The target is a DUF4288 domain-containing protein from Bacteroidota, possibly a single domain of it: MKKITLYEFESPNIKISMKVYFNDRNELIFDGYDIGKTVNELMGDSDYEYQYTIQFEEAKKIANLFNVNIDEKIAFLKEIKSRFNENDAYSKFGRFMRENNIEFESFTWS

The starting design is a 77-residue minibinder: QEESSLESLSPEERLVFFEIYVKMARRIVRSPLPLAEKLARIERLRRRYYRYAGSGDPLVARFDAELAEELAEQDRQ

The predicted pose of the binder on its target:
Amino acid sequence: MKKITLYEFESPNIKISMKVYFNDRNELIFDGYDIGKTVNELMGDSDYEYQYTIQFEEAKKIANLFNVNIDEKIAFLKEIKSRFNENDAYSKFGRFMRENNIEFESFTWS
Amino acid sequence: QEESSLESLSPEERLVFFEIYVKMARRIVRSPLPLAEKLARIERLRRRYYRYAGSGDPLVARFDAELAEELAEQDRQ
């Protein structure tokens, strides 16, 4: 499967990576992690990983809102990138889904 | 032994560090924890953040106000 990078940041103190892709169960995954010295200070010595999991039928609602065919998966993922490509992508995508009644599961690991 | 100093963060690092704070604070607010525990955890998080980023930033103040409103809305439900 192909993963599309939404946002990347790298510096001596902070590294961030956010990607979207469809997994083997055809679920839309937003997967992000923040690592580095400053993250460890804020988190109490751990990295921060965060994820949305969206079932295919809910992802179809997103594709319809974007006027794209979800069967064109790479084009759909690139459309997500075109709208959510800054450091606040996780927060904005979550808000977008809530505002449009898109069901999703949200996980964080630390 | 040695403490990390966030006063050496670049302007770019400070922007992304703010969003990290935002994500963590929202995680606490939207958890199933009791209100008192949410407030205690947010206060500890805020103190860690301010130690390294400073406390006079209008963006932080605006976000803190939005966070308080979200908690108030939860409490009304």
């Amino acid at each position: 499967m192909k993963k599309i990078t939404l946002y990347e940041f790298e510096s001596p103190n902070i590294k961030i990576s956010m990607k979207v892709y469809f997994n083997d169960r055809n679920e839309l995954i937003f997967d992000g992690y923040d690592i580095g010295k400053t993250v460890n200070e804020l988190m109490g010595d751990s990295d921060y990983e965060y994820q949305y999991t969206i079932q295919f039928e809910e992802a179809k609602k997103i594709a319809n809102l974007f006027n794209v065919n979800i069967d064109e998966k790479i084009a759909f993922l690139k459309e997500i990138k075109s709208r959510f490509n800054e450091n606040d992508a996780y927060s904005k995508f979550g808000r977008f889904m809530r505002e449009n009644n898109i069901e999703f599961e949200s996980f964080t690991w630390s | 032994q040695e403490e990390s100093s966030l006063e050496s963060l670049s302007p770019e690092e400070r922007l992304v560090f703010f969003e990290i704070y935002v994500k963590m604070a929202r995680r606490i607010v939207r958890s199933p924890l009791p209100l008192a525990e949410k407030l205690a955890r947010i206060e500890r998080l805020r103190r860690r953040y301010y130690r390294y980023a400073g406390s006079g930033d209008p963006l932080v103040a605006r976000f803190d106000a939005e966070l308080a409103e979200e908690l108030a809305e939860q409490d009304r439900q």

The site on the target spans strand residues, including Phe9, Ile14, Asp34 and Tyr50, a helical stretch from Lys37 to Met43, and a patch from Asn87 to Ser91. The binder meets it mainly with helix 1, assisted by helix 2 and the N-terminal loop. All changes are to the binder. Structures and binding outcomes alike come from prediction, not from the lab.

The Tyr21His design should bind far less tightly than the starting design. Tyr21, in helix 1, only grazes target Leu42, and with histidine the complex cannot be modelled with confidence. So slight a contact does not explain the loss; the tyrosine may support the binder's own fold.

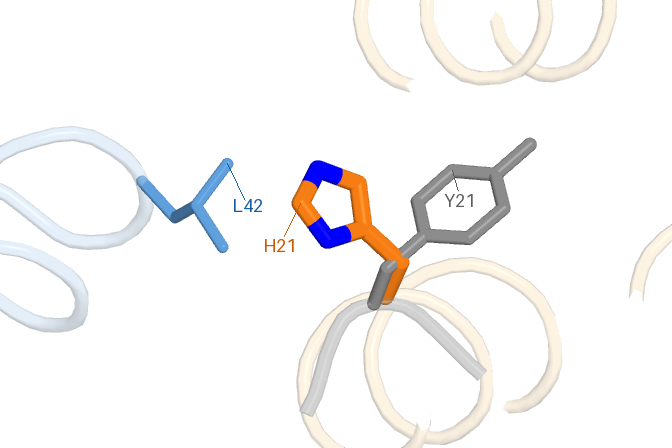
Tyr21His beside target Leu42, with the old side chain gray, the new one orange and target residues blue. Only one of the repeated predictions is pictured each time, with dashes for its possible hydrogen bonds; a bond that most other predictions lack is treated as absent in the text.

The Met24Ile design looks, in the model, like a better binder than the starting design. Both side chains lie against target Leu42, Met43 and Tyr48, but the stiffer, branched isoleucine may fit this hydrophobic patch more snugly. Binder Lys23 also gains a hydrogen bond to target Tyr50, and binder Tyr52 reaches target Thr38. This becomes the best design so far.

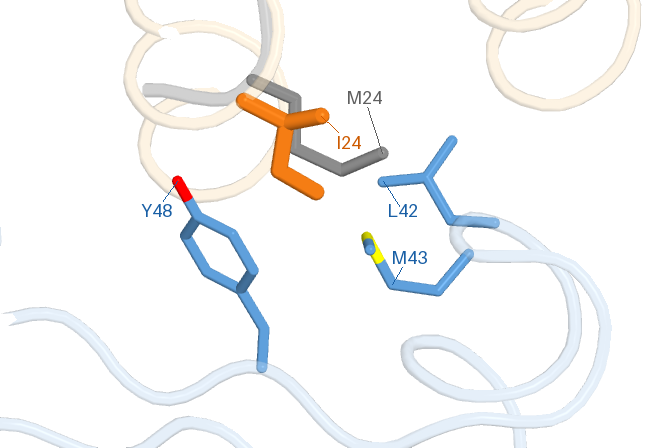
Met24Ile with target Leu42, Met43 and Tyr48.

Together, Glu3Pro and Glu19Gln are predicted to be detrimental to binding relative to the best design so far. Loop position 3 makes no lasting contact with either side chain. In helix 1, Gln19 stays against target Asn87 and Asp88 but lacks the glutamate's hydrogen bond to target Ser91, and binder Lys23 loses its bond to target Tyr50. These losses may account for the result, and neither change is kept.

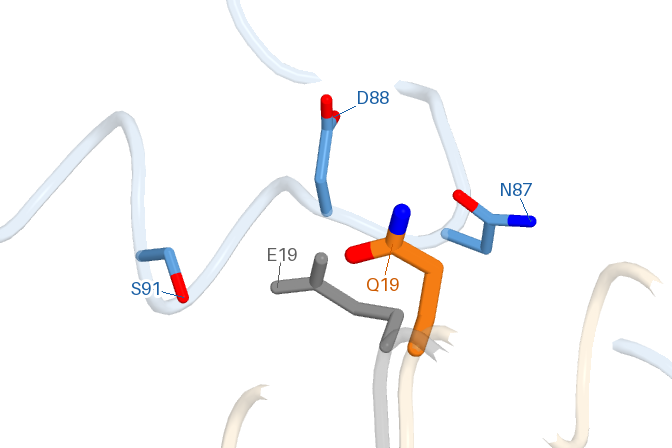
Glu19Gln with target Asn87, Asp88 and Ser91.

With Lys23Tyr and Arg26Trp, the predicted hold on the target is far looser than that of the best design so far. Lys23 forms a salt bridge with target Asp34 as well as its bond to target Tyr50, while Arg26 hydrogen-bonds to target Ser91. With bulky aromatics at both helix 1 positions, no reliable binding arrangement emerges. Lost charge or crowding could be responsible, and the pair is dropped.

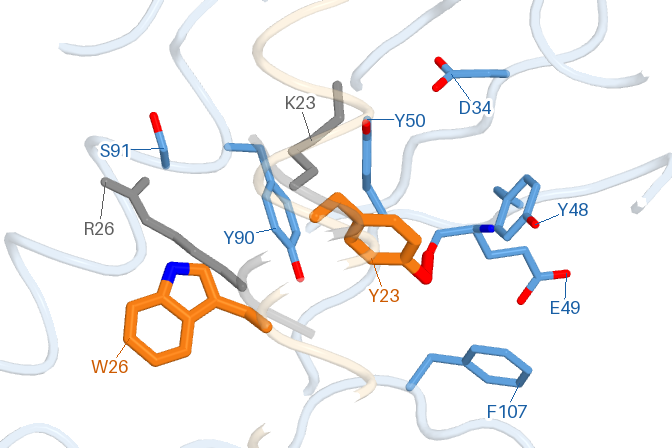
Lys23Tyr and Arg26Trp amid target residues including Asp34, Tyr50, Tyr90 and Ser91.

For Lys23Ile with Arg48Tyr, the computed outcome is strongly negative for binding. Ile23 rests on target Tyr33, Tyr50 and Tyr90 but can form neither of the lysine's polar bonds. In helix 2, the new tyrosine touches target Leu42 and Met43 but gives up the arginine's hydrogen bond to the Leu42 backbone. The binder shifts, and its Glu13 loses a bond to the backbone of target Asn13. Nonpolar contact seems a poor substitute for these bonds, and both changes are rejected.

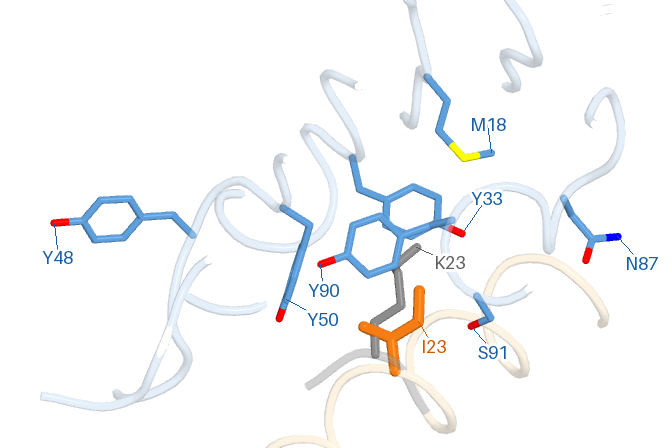
Lys23Ile with target residues including Tyr33, Tyr50 and Tyr90.

The design with Glu19Lys and Arg30Leu should bind far less tightly than the best design so far. Leu30, in helix 1, replaces a like-charge approach to target Arg98 with packing, ordinarily a favorable exchange. Lys19, however, reverses a charge and keeps only target Asn87, and binder positions 19 and 26 both lose their hydrogen bonds to target Ser91. That loss is a plausible cause, though neither change is isolated, and neither is kept.

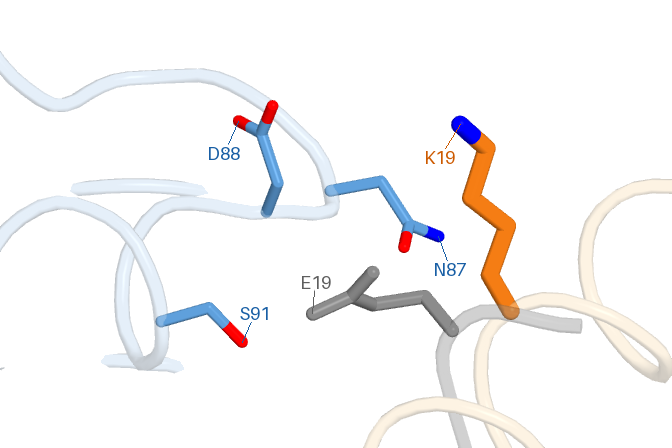
Glu19Lys with target Asn87, Asp88 and Ser91.

The design with Ser4Leu and Arg27Gly looks like a better binder in the prediction. Ser4, in the N-terminal loop, has no stable partner, whereas leucine settles against target Asn13, Lys37, Thr38 and Glu41. Gly27, in helix 1, gives up the arginine's hydrogen bond to target Thr108 and only brushes target Tyr48. Binder Ile20 trades target Asp34 for Ile14 and Val39, and the backbone of binder Lys23 bonds to target Tyr48. The leucine may anchor the loop and the glycine may let the helix sit closer, but their contributions cannot be separated. Both join Ile24 in the best design so far, the reference for what follows.

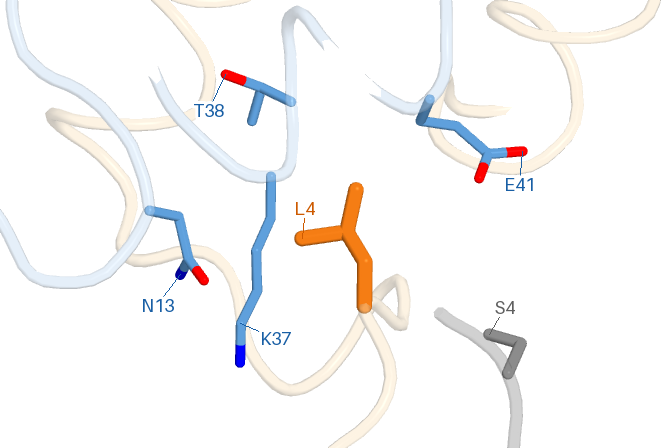
Ser4Leu with target Asn13, Lys37, Thr38 and Glu41, the old binder laid onto the new pose.

Applied to this binder, Val16Ala and Glu19Gln are predicted to be detrimental. Val16, in helix 1, nestles against target Phe9, Ile14 and Ile16, and the shorter alanine no longer reaches the last of these. Gln19 again lacks the bond to target Ser91. Either loss could matter, and the pair is discarded.

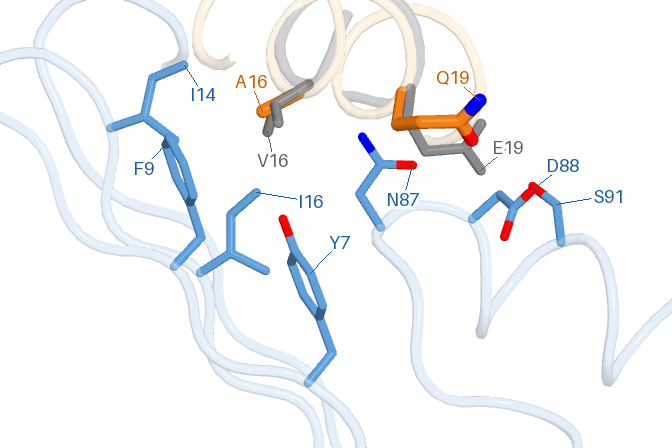
Val16Ala and Glu19Gln with target residues including Phe9, Ile14, Ile16 and Ser91.

With Phe17Ala and Arg26Glu, the modelled hold on the target is neither firmer nor looser. In helix 1, alanine retains little of the ring's contact with target Thr38 and Leu42, and glutamate forgoes the arginine's bond to target Ser91. Binder Ile20 now reaches target Leu42, which may compensate. The original side chains appear dispensable, at least as a pair, but remain in place.

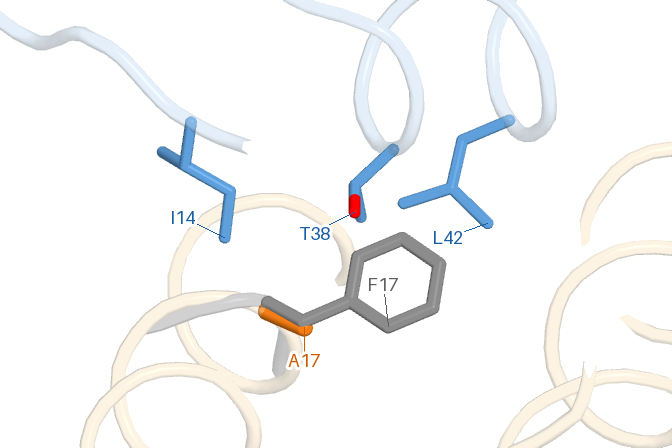
Phe17Ala with target Ile14, Thr38 and Leu42.

For Val16Met with Tyr49Val, the computed outcome is strongly negative for binding. No confident complex is obtained. Methionine may be too long for the valine's place against target Phe9, Ile14 and Ile16, and valine may be too short to replace Tyr49 of helix 2 against target Leu42. Both are dropped.

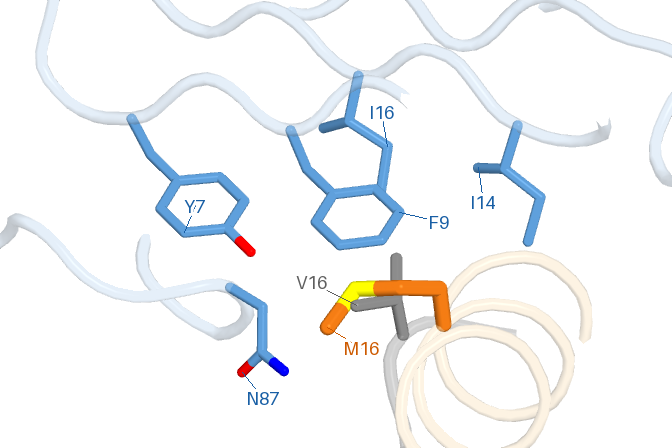
Val16Met with target Tyr7, Phe9, Ile14, Ile16 and Asn87.

The Ile20Thr design should bind less tightly than the best design so far. Ile20, in helix 1, sits among target Ile14, Ile16 and Val39. Threonine exchanges this packing for a hydrogen bond to target Asp34, which apparently does not repay the lost hydrophobic burial. Isoleucine stays.

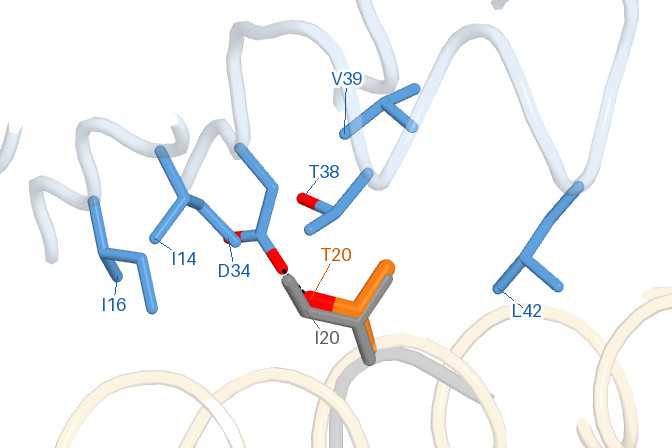
Ile20Thr with target residues including Ile14, Ile16, Asp34 and Val39.

Glu19Gln alone looks, in the model, like a worse binder than the best design so far. Contact with target Asn87 and Asp88 persists, and only the bond to target Ser91 disappears, suggesting that the charged carboxylate is the better acceptor for this hydroxyl. The change could by itself explain the decline of both earlier pairs containing it. Glutamate is retained.

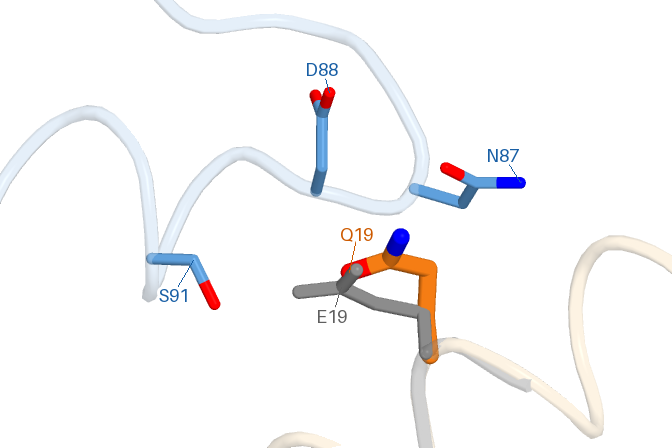
Glu19Gln beside target Asn87, Asp88 and Ser91.

Phe17Trp is predicted to be detrimental to binding. Tryptophan meets the same target residues, Thr38 and Leu42, so the contacts offer no explanation. Since alanine is tolerated here alongside Arg26Glu, excess bulk is a possible cause. The change is not kept.

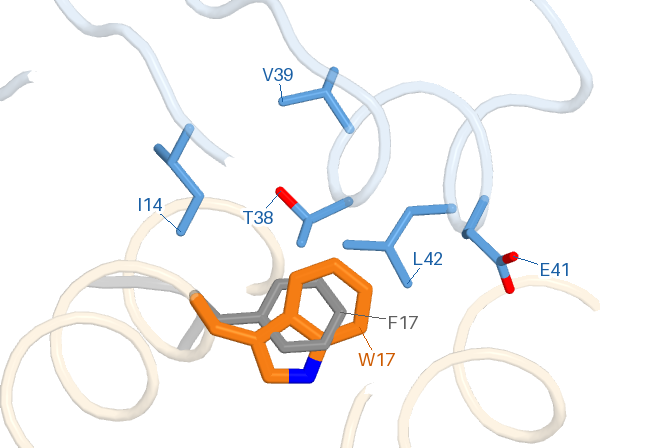
Phe17Trp with target residues including Thr38 and Leu42.

With Glu3Pro alone, the predicted hold is neither firmer nor looser than that of the best design so far. Neither side chain engages the target steadily from this loop position, which further implicates Glu19Gln in their earlier pairing. Glu3 is left unchanged.

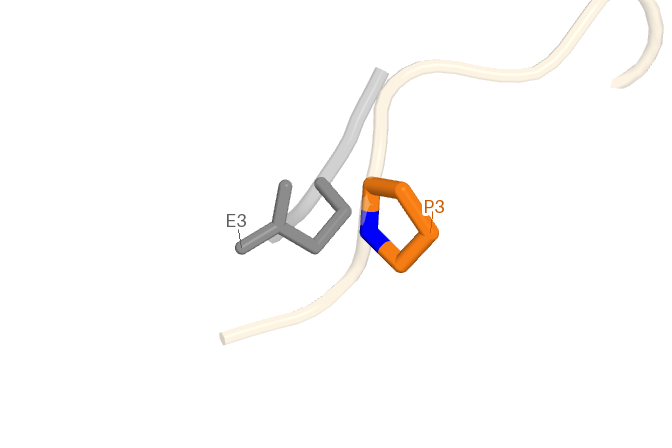
Glu3Pro, with no target residue close enough to be drawn.

For Glu12Phe with Glu13Trp, the computed outcome is strongly negative for binding. Both glutamates, early in helix 1, touch target Phe9, and Glu13 hydrogen-bonds to target Ser11 and to both the side chain and backbone of target Asn13. With the aromatics, the binder cannot be placed reliably. Loss of this network is a likely contributor, though the changes are not separated, and both are rejected.

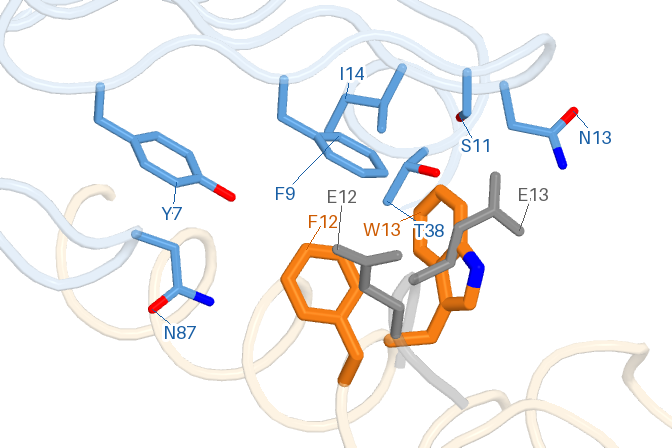
Glu12Phe and Glu13Trp with target residues including Phe9, Ser11 and Asn13.

The Tyr49His design should bind less tightly than the best design so far. The smaller, more polar ring makes only marginal contact with target Leu42, and binder Leu4 loses touch with target Asn13. As the valine design also suggests, this position may need a large ring to cover the leucine. Tyrosine stays.

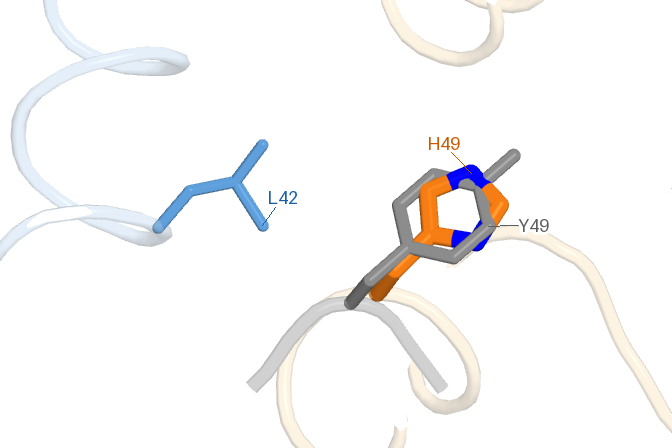
Tyr49His beside target Leu42.

The Ile20Asn design looks like a far worse binder in the prediction. Asparagine hydrogen-bonds to target Asp34 and Thr38 but abandons the packing against target Ile14, Ile16 and Val39. Its cost exceeds that of threonine, perhaps because it is more polar and lacks a methyl group. It is not kept.

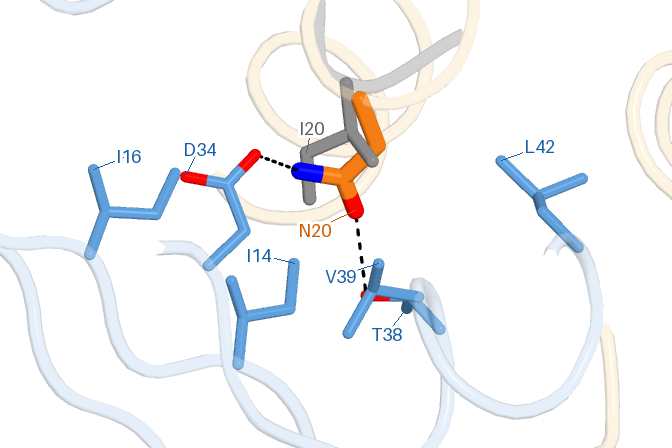
Ile20Asn with target residues including Ile14, Asp34, Thr38 and Val39.

The best design overall carries Ser4Leu, Met24Ile and Arg27Gly, and is predicted to bind far better than the start, through a confidently modelled interface: QEELSLESLSPEERLVFFEIYVKIARGIVRSPLPLAEKLARIERLRRRYYRYAGSGDPLVARFDAELAEELAEQDRQ

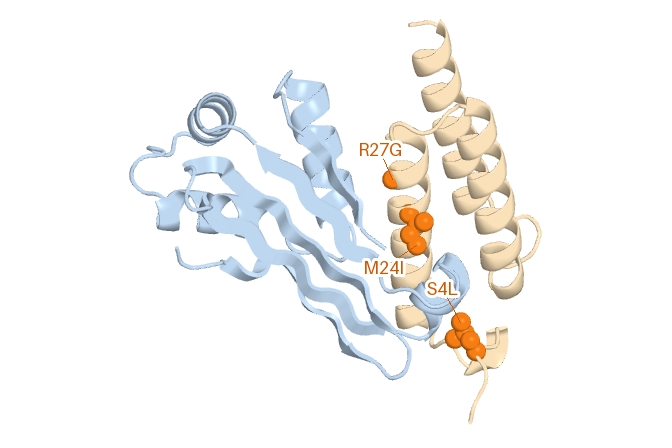
The whole final complex, with the target pale blue, the binder pale orange and side chains that differ from the start as orange spheres.

Against this target, the predictions favor a helix with branched hydrophobic side chains: Ile20 against target Ile14, Ile16 and Val39, Ile24 against target Leu42, Met43 and Tyr48, and probably Val16 against target Phe9. They also favor binder Tyr49 over target Leu42, Tyr21 despite its slight contact, and Leu4 combined with Gly27.

Among polar contacts, the clearest preference is for binder Glu19 at target Ser91. Paired changes also support keeping binder Glu13 at target Ser11 and Asn13, and binder Lys23 at target Asp34 and Tyr50. Position 3 appears tolerant, as do 17 and 26 when changed together to alanine and glutamate. The predictions disfavor polar side chains at 20 even when they add hydrogen bonds, tryptophan at 17, histidine at 21 or 49, and replacing the charged residues at 13, 19 and 23.